Biochemist: A tryptophan sits on a helix at this site, among lysines and acidic residues. The target is UPF0248 protein H5T46_05130, or possibly one domain of it: MIKSKNPRDIINEIKWRGLSLEDCEIVYLHRGAPGDRKVVRATEVEKIEGGFMLIGGTMIPFHRILEIRFKGETVFERRRA

The starting binder is an antibody Fv, numbered sequentially along each chain: VH: EVQLVQSGAEVKKPGASVKVSCKASGYSITSYITYWVRQAPGQGLEWIGEIDLKFNSLNFNEKFKSRATLTVDTSTSTAYLELSSLRSEDTAVYYCARDKMSGYWGQGTLVTVSS VL: DIQMTQSPSSLSASVGDRVTITCKASQNVDDYLAWFQQKPGKAPKGLIYSADILQSGVPSRFSGSGSGTDFTLTISSLQPEDFATYYCQQYFSLPYTFGQGTKVEIK

Modelled complex:
């Protein structure tokens, strides 16, 4: 369903196709949270600048994104190593 | 059908400003990133910057940041690039384009800067 | 800035040939790599994004591969309409830089 493979392009594809950002979950690295991870909906992204997204007043680089889910299915997963 | 139609060619003197328009039709300009690229005669492509109204984002090539302004007028579905303090090396064809996933480009606007 | 270096700068090939163009980034760009085609006097046209995803309406003879620093655009069977200049572009980090271009000429 989603063609794009990287976080920036996936979020833009969801917008472009008129799909709901509410159905999109973004999992990113967050030291101190349970499992060092935080999950937000793409509707919580306030701004995108360069390679960063603004969530709750914090600039999160795209390379910290670990997983993106759309309607419960993983559409992006960062390789560990 | 998706189209990006740009304003006509411009001739400017050094030190002047130019404002290039890019009218979008067939899609919602607020749903896509619009970016700007220029091409000097006989040369390659140079990325200027982009505007994303959905995320209220502006990103610039630092080379242009002090002289370039990107805006969108949503009521006319038109994006604008304004470049100030023009120099002869700014002579180029200026293109607007929609995000890379879609591959749509305007036809280009030749800006000539000469004394 | 990340420099993008294309090879070759130009080539001549016959209709039906397999054509390979390479693009090397000066540092890692993951898969944030796009390919564009530009014919003389015309605006560029998007071919590939995310290193290997074909744009809608682009013939399947075009393909992309690579990640990190080394990328390839392949035309499996060159057609007369593929006579153009090809550019790669990284969009990993600002500024989003283009390669210098590869001109494909038909013998």

Structural biologist: That tryptophan is W16. I mark binder residues VH or VL; unmarked ones are the target's. Every structure and outcome here is computed, with nothing measured in a lab. Each variant is compared with the parent, the best design so far.

Biochemist: Do three VH edits in CDR-H2 strengthen binding: D to M at position 52, K to S at 54 and S to T at 57?

Structural biologist: No, predicted binding gets much weaker. VH D52's salt bridge to K15 disappears, and VH S54 hardly reaches that lysine. VH T57 keeps the hydrogen bond to I48's backbone but loses the packing. Losing hold of K15 is a plausible cause.

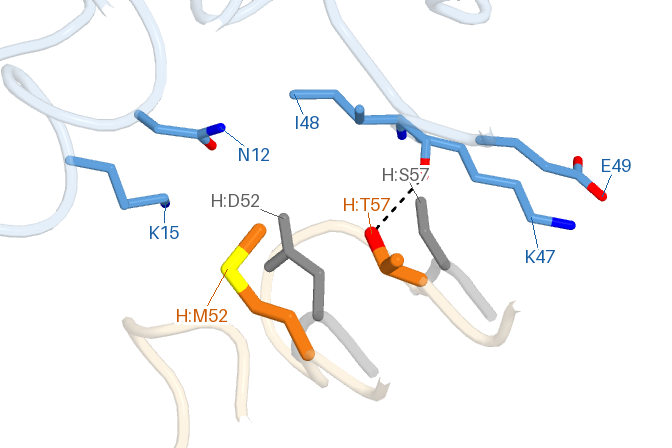
VH edits at 52 and 57 near N12, K15 and I48, with old side chains gray, new ones orange and target residues blue. Here and below, any dashes link polar atoms that lie close in one sampled model; the text follows the consensus of the predictions, so the two can differ.

Biochemist: Does binding survive Y to S at VH position 32, in CDR-H1?

Structural biologist: Yes, it is predicted to improve, and this becomes the parent. The tyrosine lay against W16 and hydrogen-bonded to its backbone, whereas serine only grazes it. VL Y32 gains contact with D9 and VL Y91 a backbone hydrogen bond to R8, so perhaps the smaller residue lets the Fv settle differently.

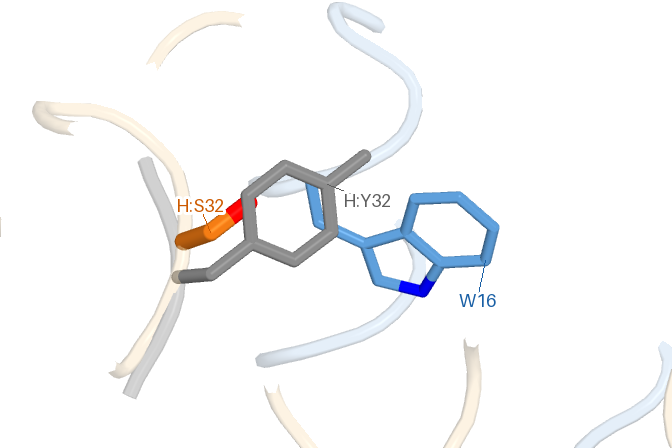
Y to S at VH position 32, beside W16.

Biochemist: Characterise I to R at VH position 33, with L to V at VL 94 and Y to S at VL 96.

Structural biologist: Severely impaired binding, in the prediction. Both shortened CDR-L3 side chains lose touch with G50, and VH R33 only brushes N12 and I48. The arginine may also be unwelcome near K15, but these effects can't be separated.

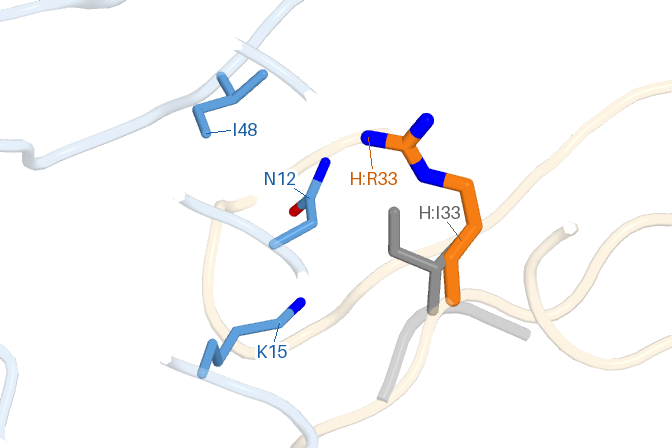
I to R at VH position 33, near N12, K15 and I48.

Biochemist: Does D to W at VH position 52 tighten or loosen the modelled complex?

Structural biologist: It loosens it greatly. Tryptophan lies against N12, K15 and I48, but the K15 salt bridge is gone. As with methionine, hydrophobic bulk seems a poor substitute for that charge.

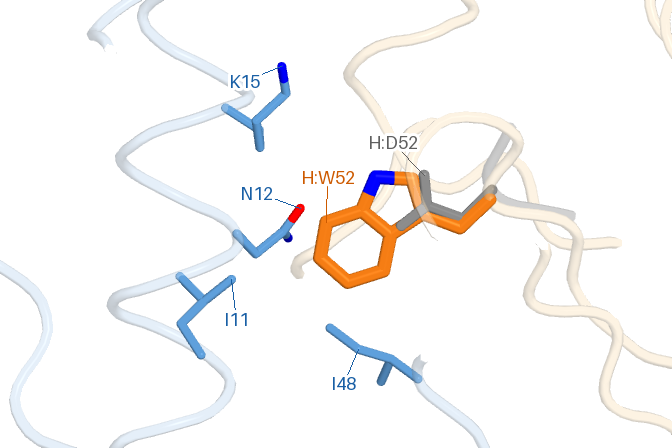
D to W at VH position 52, among I11, N12, K15 and I48.

Biochemist: What happens with N to V at VH position 59?

Structural biologist: Predicted binding is roughly unchanged, so the parent stays. A hydrogen bond to G50's backbone gives way to contact with E49, and VH N56 gains one to E46's backbone, perhaps compensating.

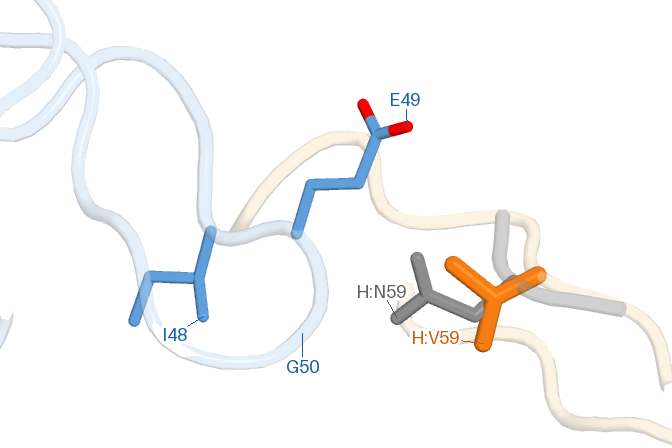
N to V at VH position 59, near I48, E49 and G50.

Biochemist: After S to T at VH position 28, does binding go down?

Structural biologist: No, it stays level in the model. Neither residue makes lasting contact with the target from this spot in CDR-H1.

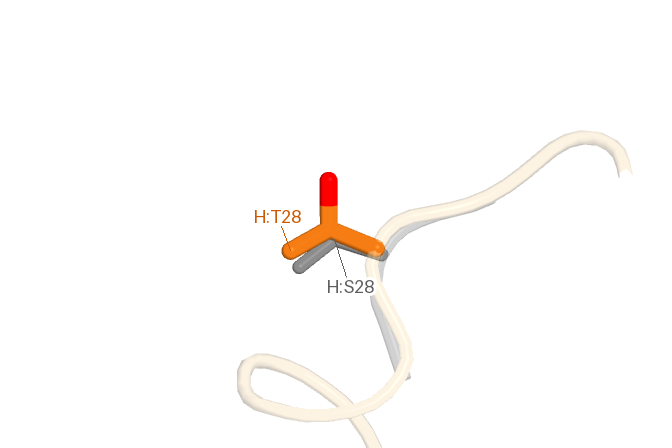
S to T at VH position 28, with no target residue close enough to draw.

Biochemist: Is binding strengthened by F to E at VH position 55, with D to Q at VL 52 and F to Y at VL 92?

Structural biologist: No, it is predicted to be far weaker. VH F55 nestles among I11, K15, L21, V45 and I48. Glutamate pairs with K15 but abandons that largely hydrophobic patch, probably the main cost. VL Q52 also loses the salt bridge to K5, while position 92 makes only glancing contacts either way.

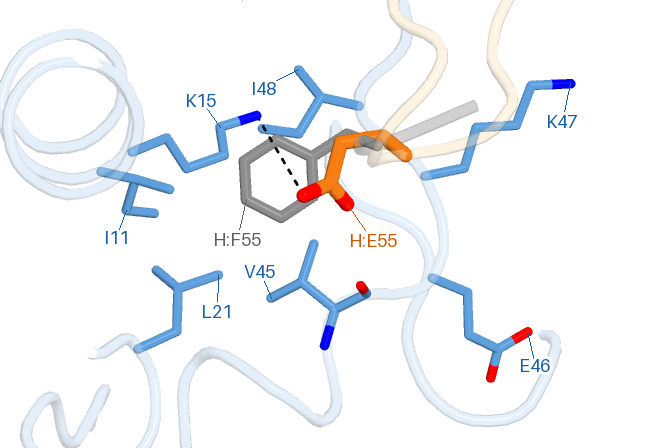
F to E at VH position 55, by I11, K15, L21, V45 and I48.

Biochemist: Does binding survive N to Q at VH position 56?

Structural biologist: Yes, it is predicted to stay about the same. Both amides rest against K47, so the extra length appears to matter little.

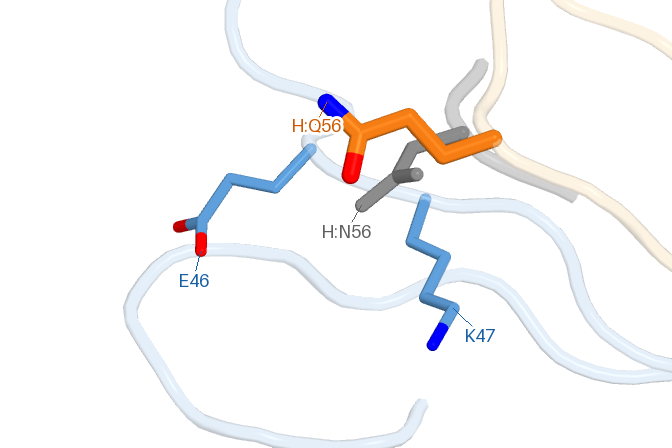
N to Q at VH position 56, beside E46 and K47.

Biochemist: How would you characterise S to G at VH position 31, D to S at VH 99 and L to V at VL 54?

Structural biologist: Impaired binding, as computed. VH D99, in CDR-H3, loses its contact with W16 on becoming serine. The other two positions only skim the target before and after, though glycine might make CDR-H1 floppier.

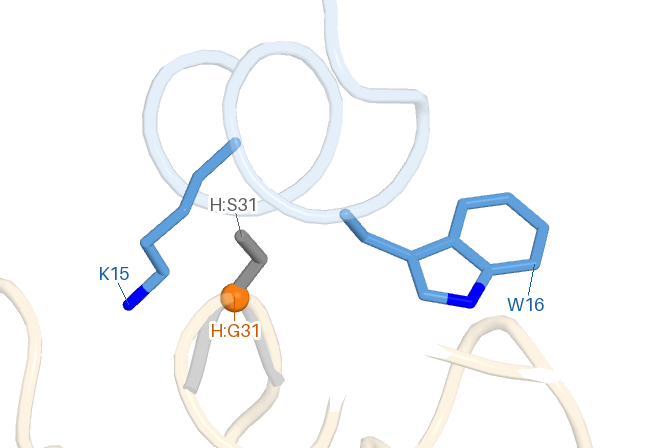
S to G at VH position 31, near K15 and W16.

Biochemist: Is the modelled complex tighter or looser with D to Y at VH position 99, S to T at VH 102 and D to N at VL 31?

Structural biologist: Looser. VH Y99 leaves W16 for D9 and N12, while VH T102 picks up W16. VL N31 keeps the hydrogen bond to N6 but loses a salt bridge to K5. VH M101 and VL Y32 both lose D9, so no single cause stands out.

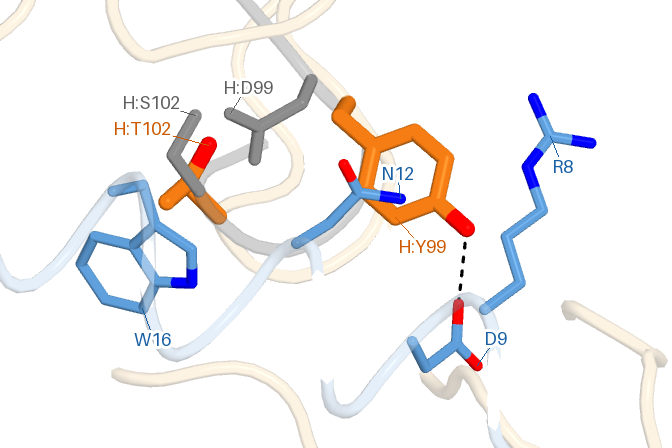
VH edits at 99 and 102, near R8, D9, N12 and W16.

Biochemist: What if we go with Y to F at VL position 49, in the framework?

Structural biologist: Predicted binding gets weaker. Removing just the hydroxyl costs the hydrogen bond to S4, and the ring drifts from D9. That hydroxyl probably holds it in place.

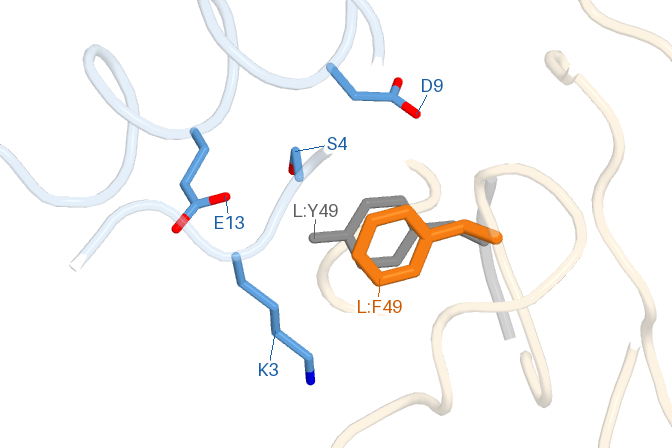
Y to F at VL position 49, near S4 and D9.

Biochemist: Does binding drop after S to T at VH positions 31 and 102, plus D to T at VL 31?

Structural biologist: No, predicted binding goes up, and all three enter the parent. VH T31 leans on K15 and makes a backbone hydrogen bond with it, and VH T102 reaches W16. VL T31 keeps the bond to N6 without the K5 salt bridge. The added methyls may improve the fit, but VH T102 also appeared in a weaker variant, so credit stays with the set.

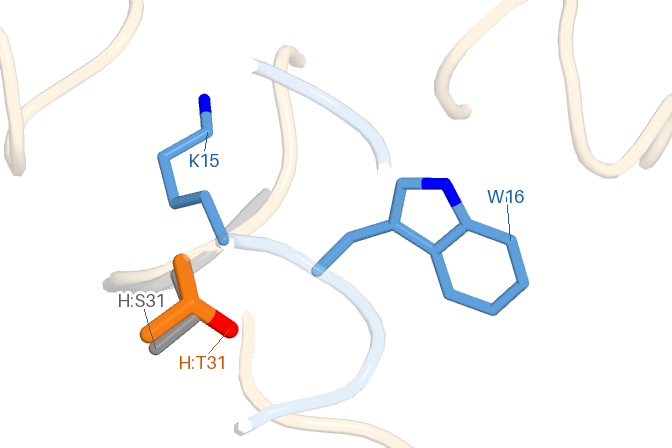
S to T at VH position 31, beside K15 and W16.

Biochemist: Do R to E at VH position 98, Y to L at VL 32 and S to Y at VL 93 strengthen binding?

Structural biologist: Yes, in the prediction, and this is the new parent. VH E98 sits closer against W16 than the arginine did, joined by VH Y27 and S32. VL L32 keeps N6 and R8, trading D9 and a backbone hydrogen bond for F62. VL Y93 meets F52, where serine touched nothing. Broader coverage of these aromatics may outweigh the lost contacts.

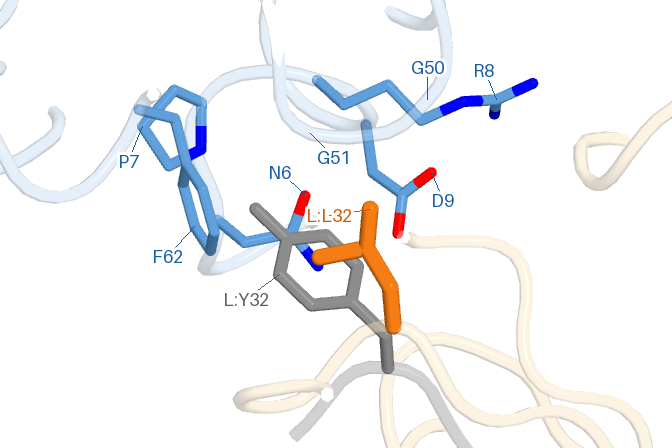
Y to L at VL position 32, near N6, R8, D9 and F62.

Biochemist: Does binding survive three VL edits: Y to L at position 49, S to Y at 50 and Y to Q at 91?

Structural biologist: No, predicted binding weakens sharply, and the model finds no reliable placement, so I can't describe new contacts. All three original residues touch D9 and carry hydroxyls, together hydrogen-bonding to S4, N6 and D9. Dismantling that network is the likely problem.

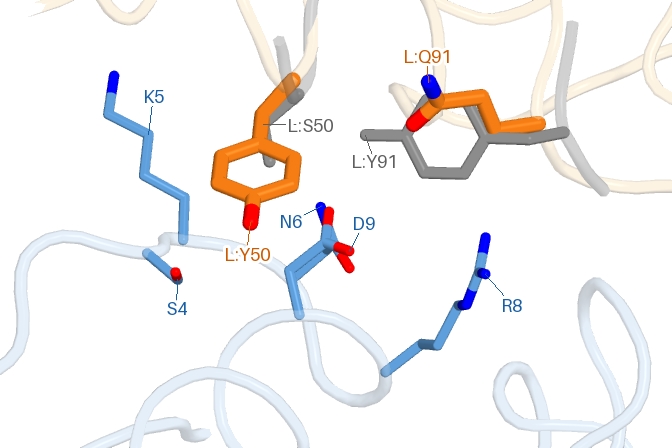
VL edits at 50 and 91, near S4, N6, R8 and D9.

Biochemist: Characterise Y to N at VL position 49, S to N at VL 50 and L to R at VL 54.

Structural biologist: Greatly impaired predicted binding. VL N49 loses S4, VL N50 holds N6 but not D9, and VL R54 makes no lasting contact. VL T31's bond to N6 and VL Y91's packing against D9 also go. Polarity alone seems insufficient without the right geometry.

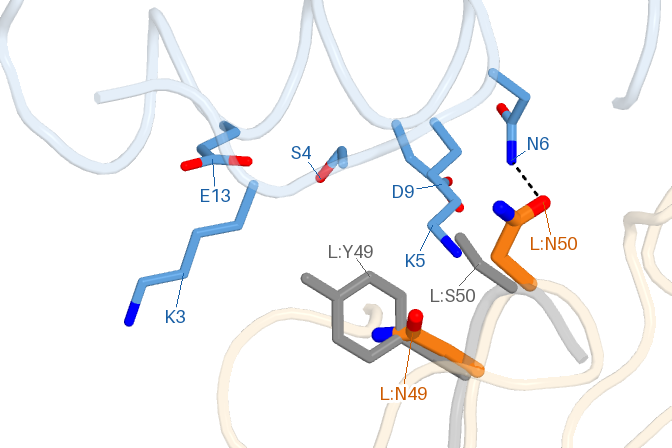
Asparagine edits at VL 49 and 50, near S4, N6 and D9.

Biochemist: Does Y to N at VL position 93 tighten or loosen the modelled complex?

Structural biologist: It loosens it. Asparagine scarcely reaches F52, and neighbouring VL F92 loses that contact too. This isolates the tyrosine's contribution, probably aromatic packing.

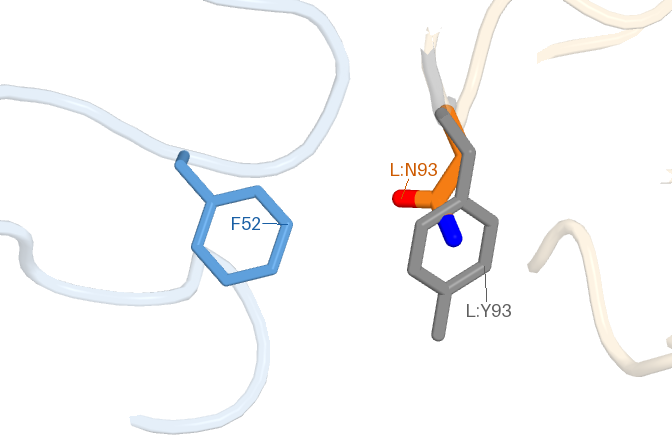
Y to N at VL position 93, beside F52.

Biochemist: What happens with N to S at VH position 56, M to F at VH 101 and L to Y at VL 32?

Structural biologist: Predicted binding is roughly unchanged, so the parent stays. VH 56 remains clear of the target, and VH F101 adds N12 to its contacts with E13 and W16. VL Y32 loses F62, while VH Y27, S32 and E98 lose W16. The contacts don't readily explain the tie.

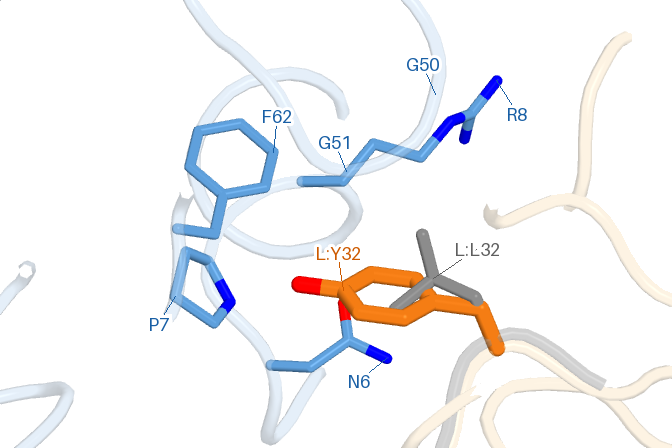
L to Y at VL position 32, near N6, R8 and F62.

Biochemist: Which design is best overall?

Structural biologist: The current parent, with a confident modelled interface and far better predicted binding than the start. It carries VH T31, S32, E98 and T102, and VL T31, L32 and Y93: VH: EVQLVQSGAEVKKPGASVKVSCKASGYSITTSITYWVRQAPGQGLEWIGEIDLKFNSLNFNEKFKSRATLTVDTSTSTAYLELSSLRSEDTAVYYCAEDKMTGYWGQGTLVTVSS VL: DIQMTQSPSSLSASVGDRVTITCKASQNVDTLLAWFQQKPGKAPKGLIYSADILQSGVPSRFSGSGSGTDFTLTISSLQPEDFATYYCQQYFYLPYTFGQGTKVEIK

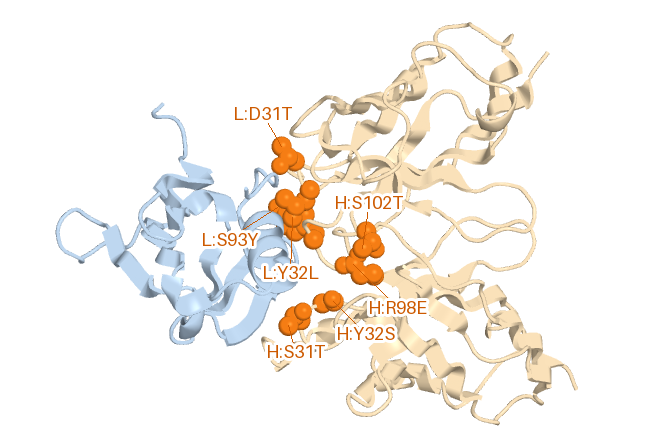
The final complex, target pale blue and binder pale orange, with side chains that differ from the start as orange spheres.

Biochemist: So what does this target want?

Structural biologist: The predictions favor an acid at VH 52 for K15, beside VH F55 in the hydrophobic patch. VH E50 and D99 pair with R8, and VL D52 with K5, though their individual worth is unsettled. Around W16, they favor serine over tyrosine at VH 32, with CDR-H3 supplying much of the packing. On VL, they favor the hydroxyls of Y49, S50 and Y91 for S4, N6 and D9, and an aromatic at 93 for F52. VH 28, 56 and 59 tolerate the edits tried. They disfavor swapping VH D52 for bulk and stripping VL Y49's hydroxyl. With less certainty, since those edits came in groups, they also disfavor charge at VH 55 or shrinking VL 94 and 96.